The binder covers one face of a beta sheet on the bacterial small ribosomal subunit protein bS6, along with neighbouring loops. Hydrophobic side chains share this surface with acidic and basic ones. Every structure and outcome described here comes from computation, and none has been measured in an experiment.

The target sequence is: MRKYEMMVIARPDLDEAGLQALSDKIAELITSNGGTVESQDAWKKQRLAYEIKHLREGFYSVFNFTGEPRTANELNRVLKITDEVVRFLIVRPAE

The starting design, a minibinder of 74 residues, is: SEQEKEENIQAILNFIQEFGNGDKEILKVAEQVKQDKANRIASLKKLIKLVEKYPDDASKIFVRYLKGALKALQ

The two are predicted to dock like this:
């Protein structure tokens, strides 16, 4: 088991139910692939300090989870094709 | 492991380049960190200073990740 941290930037047009549904999808992906969600920060809508391609704002959340390499790999695979997700980054935090 | 450290560094740098704000210096220095291992510590310190200028929450998270990567190299 390894510690992972994931930052997710979601579309700014999601409502509270949409953000919860995205959170639930991510949690299910983690648990179905050998992981456990340790924590998730509340979604925060932020205006970007500089231009990002075609977006000027987005919802941000940080997930802390434990799992196996296949847990992170499946998140990578699925979130790349998830319309609600603008960007995401998975890292293994330093101790 | 050294491979895990390298993968983590590359993931952070790729994200910063894809998150792209049009800041040409950030993109250039991020590429230097990826490709020039001999000067990586110096380039990473420069990148941290460049990203720190941006006050948004995502940039603050990037600074935290970049500082973690710097610590792992030292």
């Amino acid at each position: 088991m390894r510690k992972y941290e994931m930052m997710v930037i979601a579309r700014p047009d999601l409502d509270e139910a949409g953000l919860q549904a995205l959170s639930d999808k991510i949690a299910e992906l983690i648990t179905s692939n050998g992981g456990t969600v340790e924590s998730q920060d509340a979604w925060k809508k932020q205006r970007l300090a500089y231009e990002i391609k075609h977006l000027r704002e987005g919802f941000y959340s940080v997930f802390n989870f434990t799992g196996e390499p296949r847990t992170a790999n499946e998140l990578n695979r699925v979130l790349k094709i998830t319309d609600e997700v603008v960007r995401f980054l998975i890292v293994r935090p330093a101790e | 492991s050294e491979q895990e450290k390298e993968e983590n560094i590359q993931a952070i740098l790729n994200f910063i380049q894809e998150f792209g704000n049009g800041d040409k210096e950030i993109l250039k220095v991020a590429e230097q960190v990826k490709q020039d291992k001999a000067n990586r510590i110096a380039s990473l310190k420069k990148l941290i200073k460049l990203v720190e200028k941006y006050p948004d929450d995502a940039s603050k998270i990037f600074v935290r990740y970049l500082k973690g990567a710097l610590k792992a190299l030292q």

The binder meets the target through helices 1 and 4. All mutations are in the binder, and each mutant is made from and compared with the reference, the best design so far. The starting design is the first reference, and only a better mutant replaces it.

Does Y65I, in helix 4, weaken binding?

Result: No, predicted binding looks unaffected. The tyrosine lies against target E5, L89 and V91 and hydrogen bonds to E5, whereas isoleucine keeps only the two hydrophobic partners. Among other shifts, binder E4 gains a salt bridge to target R92, and binder F62 moves from target M7 to L89. These may offset the loss of E5. The reference keeps Y65.

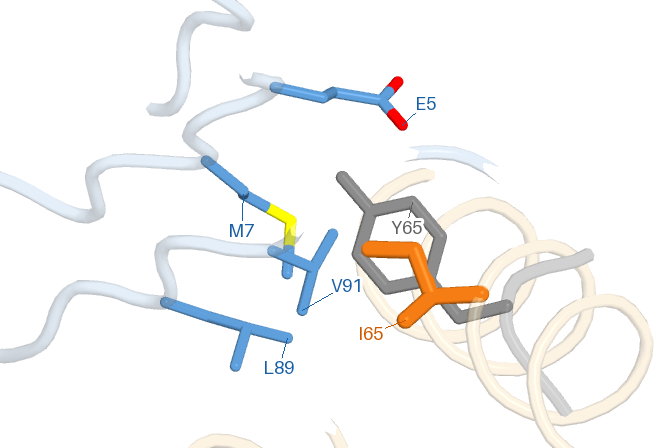
Y65I is shown beside target E5, M7, L89 and V91, with the old side chain in gray, the new one in orange and target residues in blue. The close-ups each come from a single predicted structure, whose polar contacts are dashed; the discussion ignores those that don't recur across predictions.

Do D56N and A58R together improve complementarity with the target?

Result: No, computed binding is about the same. Neither aspartate nor asparagine at loop position 56 holds a lasting contact. In helix 4, the small A58 touches target Y60, while the long arginine reaches target M7 and L48 instead and hydrogen bonds to the backbone of R47. This looks like an even exchange, and neither mutation is kept.

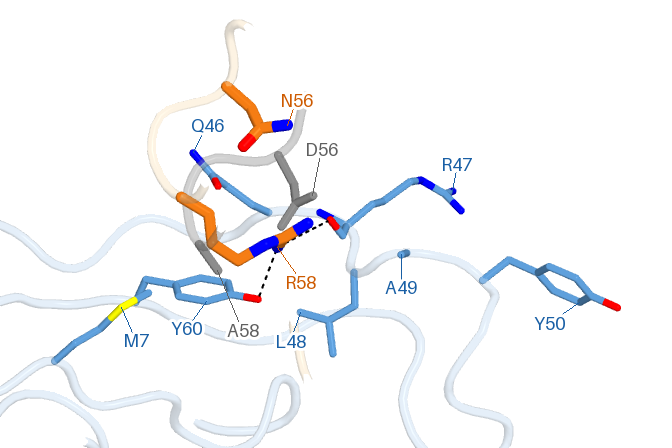
A58R and D56N are shown with target M7, R47, L48 and Y60.

Briefly, what does D56I do to binding?

Result: It has no clear predicted effect. The aspartate has no steady partner, and isoleucine only grazes target R47 and A49, probably burying little of its hydrophobic surface. Elsewhere, binder D57 loses its salt bridge to target K44 as binder E4 gains one to target R92. The reference stands.

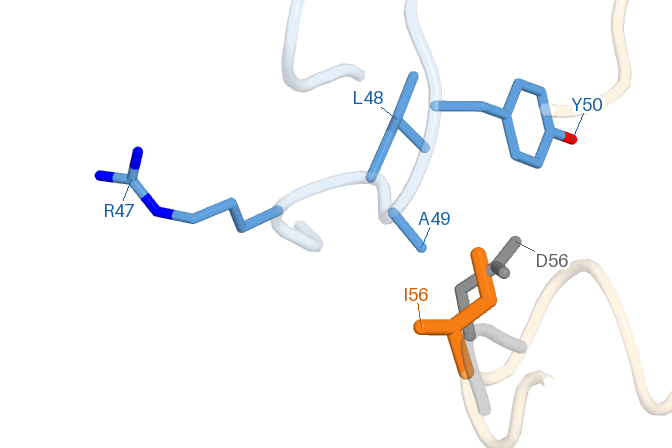
D56I is shown near target R47, L48, A49 and Y50.

Does G20E, in the loop after helix 1, weaken binding?

Result: No, binding is expected to stay much the same. Glycine makes no lasting contact, while the glutamate's backbone hydrogen bonds to the backbone of target E51. That also brings two negative side chains close together, and binder F19 loses touch with target I9. The gain and the costs plausibly cancel, and the mutation is set aside.

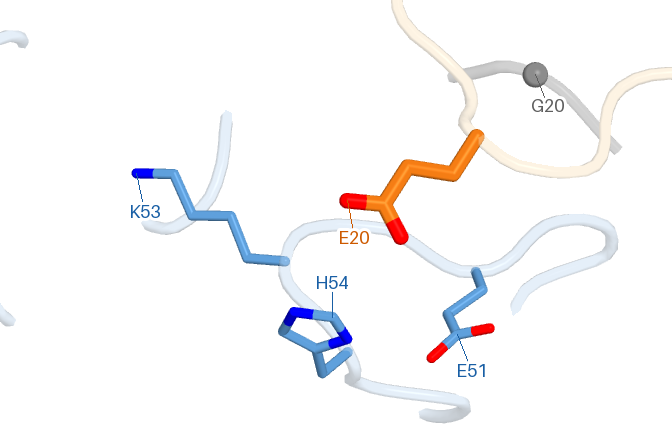
G20E is shown with target E51, K53 and H54, the old binder overlaid on the new pose.

Does Y65R improve the fit at the interface?

Result: No, predicted binding worsens. Tyrosine spans target E5, L89 and V91, but the mutant cannot be placed on the target with confidence, so its contacts cannot explain the result. Arginine might seem a natural partner for target E5, yet its charge may sit poorly beside the two hydrophobic residues. Y65 stays.

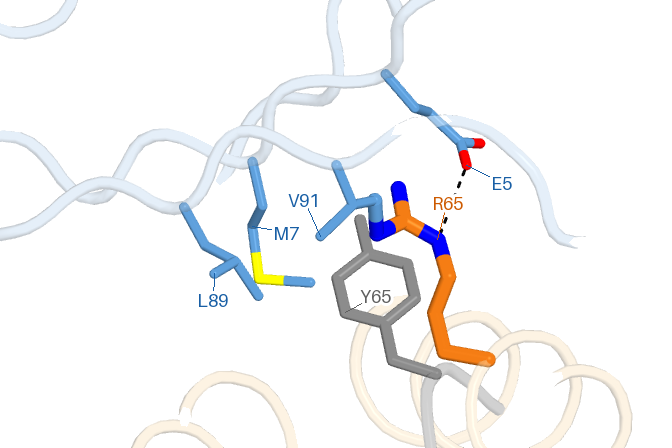
Y65R is shown with target E5, M7, L89 and V91.

In short, how does A58I affect binding?

Result: It improves predicted binding. Alanine touches only target Y60, whereas isoleucine rests against both Y60 and Q46. Next door, binder D57 gains a hydrogen bond to target Y60, and binder E4 pairs with target R92. A branched hydrophobic side chain seems to fill this space while keeping the Y60 contact that arginine gives up. The A58I mutant becomes the reference.

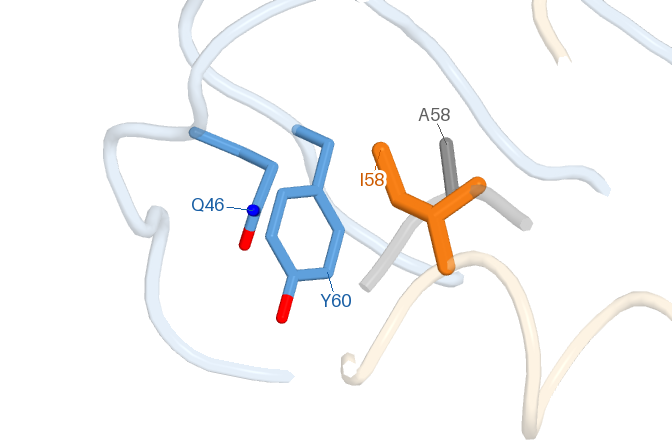
A58I is shown beside target Q46 and Y60.

Does Y65I weaken binding now that I58 is present?

Result: Yes, it is predicted to. The tyrosine's hydrogen bond to target E5 and its packing against E5, L89 and V91 give way to a glancing contact with L89. In the starting design, the same isoleucine sits against both target L89 and V91, which may be why it is tolerated there. A mutation that is neutral in one background can be costly in another. The reference keeps its tyrosine.

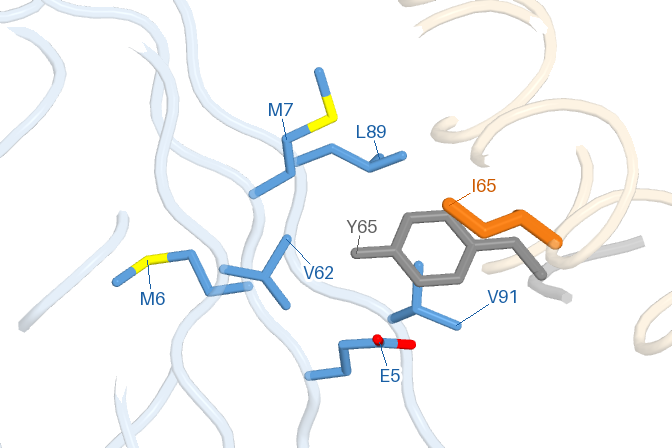
Y65I is shown with target E5, M7, V62, L89 and V91.

Does E18D, in helix 1, make the surfaces more complementary?

Result: No, modelled binding is essentially unchanged. Glutamate forms a salt bridge with target R87, and the shorter aspartate keeps that bridge and also leans on the arginine, while binder F19 loses its contact with it. Either acid appears able to serve this positive charge, and E18 remains.

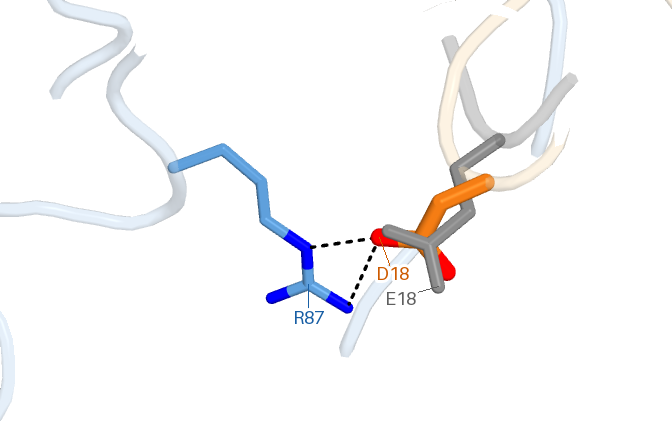
E18D is shown next to target R87.

Briefly, what does I61Y mean for binding?

Result: It impairs computed binding. From helix 4, isoleucine lies against target M7 and Y60. Tyrosine keeps M7 but trades Y60 for packing and a hydrogen bond with target E5, and binder D57 loses its hydrogen bond to target Y60. The new bond apparently does not repay what is lost around Y60, so the reference retains I61.

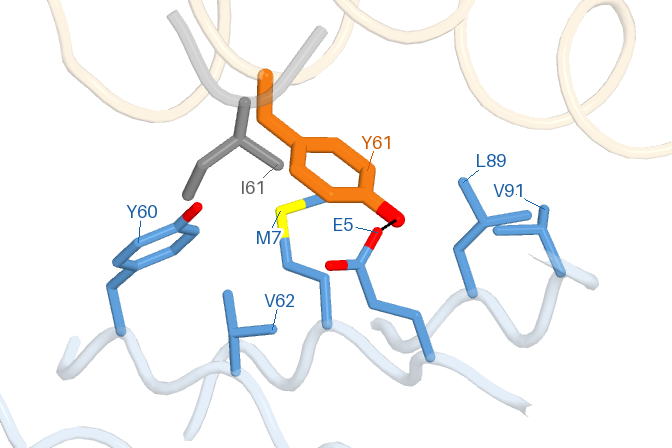
I61Y is shown among target E5, M7, Y60 and V62.

Do F15V and Y65E together weaken binding?

Result: Yes, and the predicted loss is large. In helix 1, F15 spreads over target M7, I9, R87, F88 and L89, of which valine reaches only L89. Glutamate at position 65 gives up the tyrosine's contacts and sets a negative charge near target E5. Binder I12 also comes away from target V91. Lost packing and charge repulsion could both contribute, but this mutant cannot separate them. Neither mutation is kept.

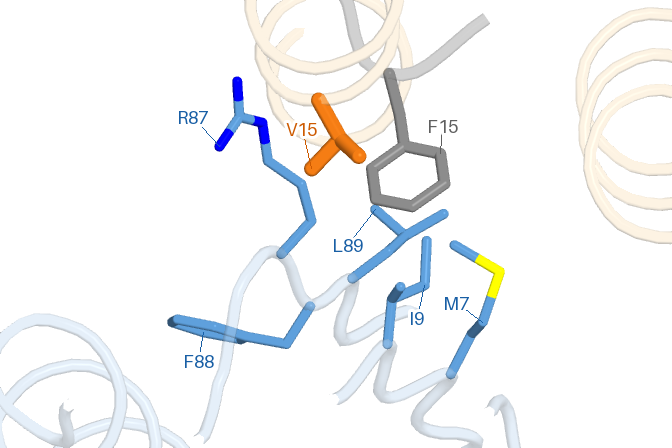
F15V is shown with target M7, I9, R87, F88 and L89.

Do A38P and Y65R together improve complementarity?

Result: No, predicted binding is far worse. Binder A38 lies in a loop with no regular target contact, while Y65 engages target E5, L89 and V91. The mutant has no reliable modelled pose from which to read new contacts. Y65R alone is unfavorable in the starting design, which makes it a suspect, though proline may add a cost by constraining the backbone. Both are dropped.

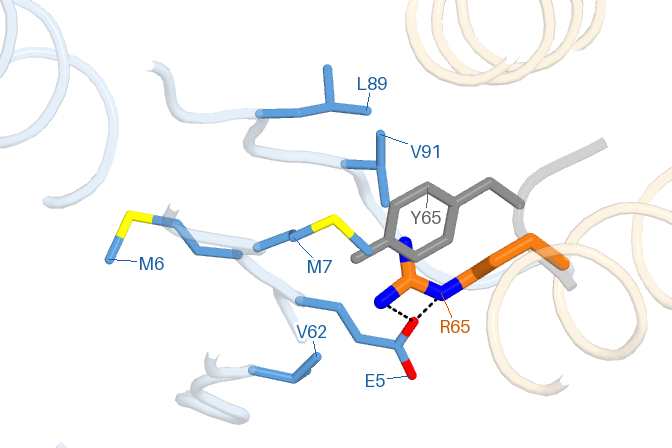
Y65R is shown beside target E5, M7, V62, L89 and V91.

In brief, what do F19Y and G20Y do to binding?

Result: They greatly improve predicted binding. At the end of helix 1, Y19 keeps the phenylalanine's contacts with target I9, L48 and I52, leaves V86 and R87, and gains both packing and a backbone hydrogen bond with A49. Where G20 only brushes target A49 and Y50, Y20 settles against them. Binder N21 also hydrogen bonds to the backbone of target E51, and binder D23 meets target Y50. A broader hold on this target loop probably accounts for the gain, though neither mutation can be credited alone. Both enter the new reference.

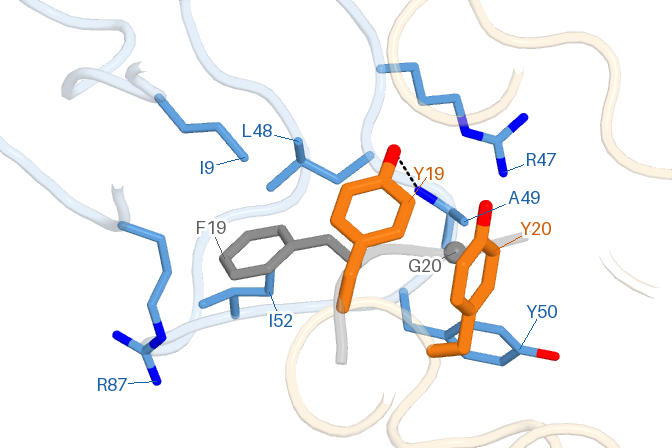
F19Y and G20Y are shown with target I9, L48, A49, Y50 and I52.

Does Y20L weaken binding?

Result: No, modelled binding holds about level. Leucine loses the tyrosine's contact with target A49 but still rests on Y50. An aromatic ring therefore seems unnecessary at position 20, at least when another sizeable hydrophobic side chain can reach that target tyrosine. With nothing gained, Y20 stays.

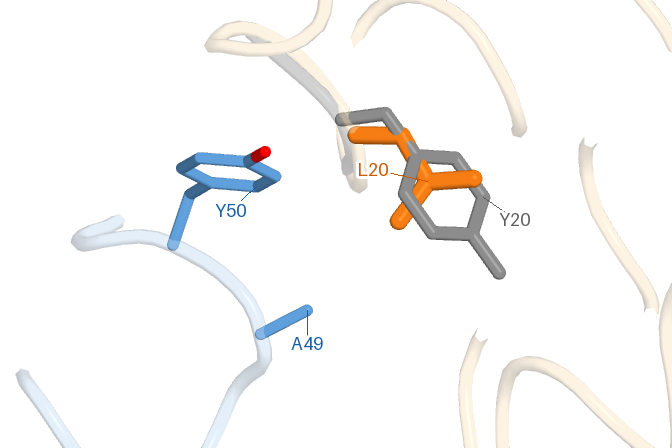
Y20L is shown beside target A49 and Y50.

Does F15Y give a better match to the target?

Result: No, binding is predicted to worsen. Both rings touch target M7, R87, F88 and L89. Binder E18 stops packing against target R87, but that also happens with Y20L at no clear cost, so the contacts do not explain the decline. One possibility is that the added hydroxyl is partly buried without a hydrogen bond partner. The reference keeps F15.

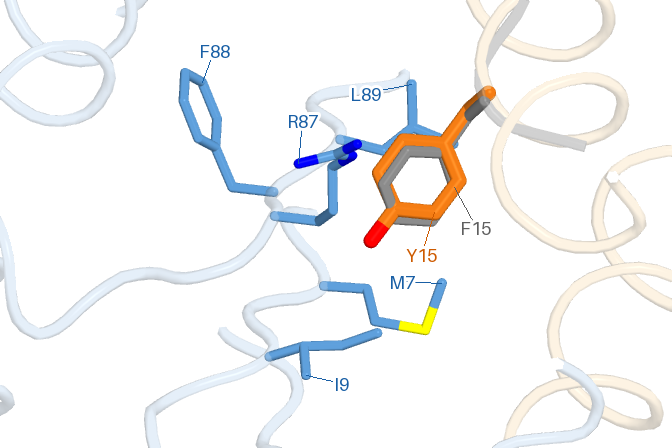
F15Y is shown among target M7, I9, R87, F88 and L89.

Briefly, how does binding respond to I58M?

Result: Little change is predicted. Methionine preserves the isoleucine's contacts with target M7, I9 and Y60 but misses Q46. Some other contacts lapse, including the hydrogen bond from binder D57 to target Y60. The retained hydrophobic packing may be what matters most here, and I58 remains.

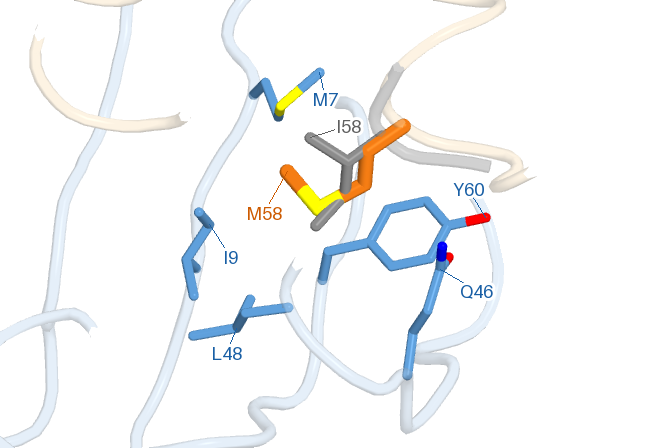
I58M is shown with target M7, I9, Q46, L48 and Y60.

Does N8T, in helix 1, weaken binding?

Result: No, computed binding looks much the same. Asparagine touches target V91 and hydrogen bonds to the backbone of R92, while threonine keeps only the V91 contact. That hydrogen bond seems to add little, perhaps because water can satisfy the same groups. The reference is unchanged.

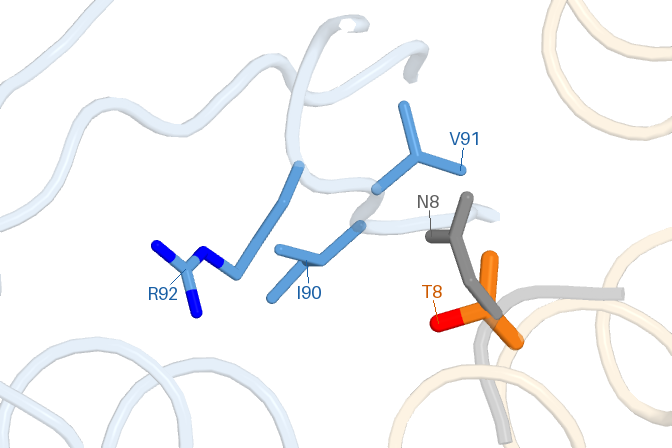
N8T is shown near target I90, V91 and R92.

Does F62L, in helix 4, improve complementarity at the interface?

Result: Yes, to judge by predicted binding, which improves. Phenylalanine and leucine both lie against target M7, so the contacts offer no explanation. The smaller leucine may fit more easily between the methionine and the binder's own side chains. This mutant becomes the reference.

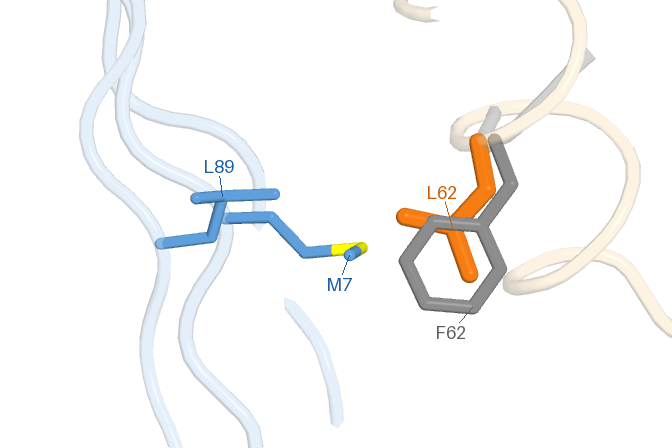
F62L is shown beside target M7 and L89.

The best design of the series carries F19Y, G20Y, A58I and F62L, and is predicted to bind far better than the starting design.

Its sequence is: SEQEKEENIQAILNFIQEYYNGDKEILKVAEQVKQDKANRIASLKKLIKLVEKYPDDISKILVRYLKGALKALQ

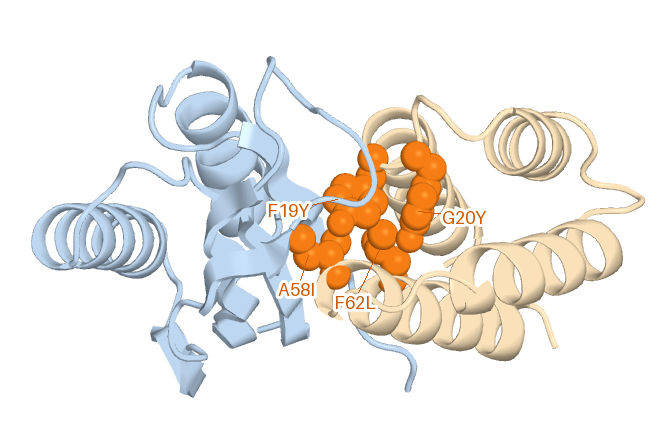
The whole final complex is shown with the target in pale blue, the binder in pale orange and the side chains that differ from the start as orange spheres.

What, then, does this target want from a binder? The predictions favor hydrophobic cover for the sheet around target M7, I9, Y60, L89 and V91, supplied by binder positions 12, 15, 58, 61, 62 and 65. Among the variants compared, they prefer phenylalanine at 15, isoleucine or methionine at 58, isoleucine at 61 and leucine at 62. Tyrosine is the most dependable choice at 65, where it covers hydrophobic residues and hydrogen bonds to target E5. For the target loop from L48 to I52, they favor binder Y19 together with tyrosine or leucine at 20.

Around this core, the modelled complex pairs binder E4 with target R2 and R92, binder E18 with target R87, binder D57 with target K44, and binder R64 with target E5. Either acid serves at binder position 18, and positions 8 and 56 tolerate the changes tried. The predictions argue against tyrosine at 15 or 61 and against arginine at 65, and also against pairing a small side chain at 15 with an acid at 65.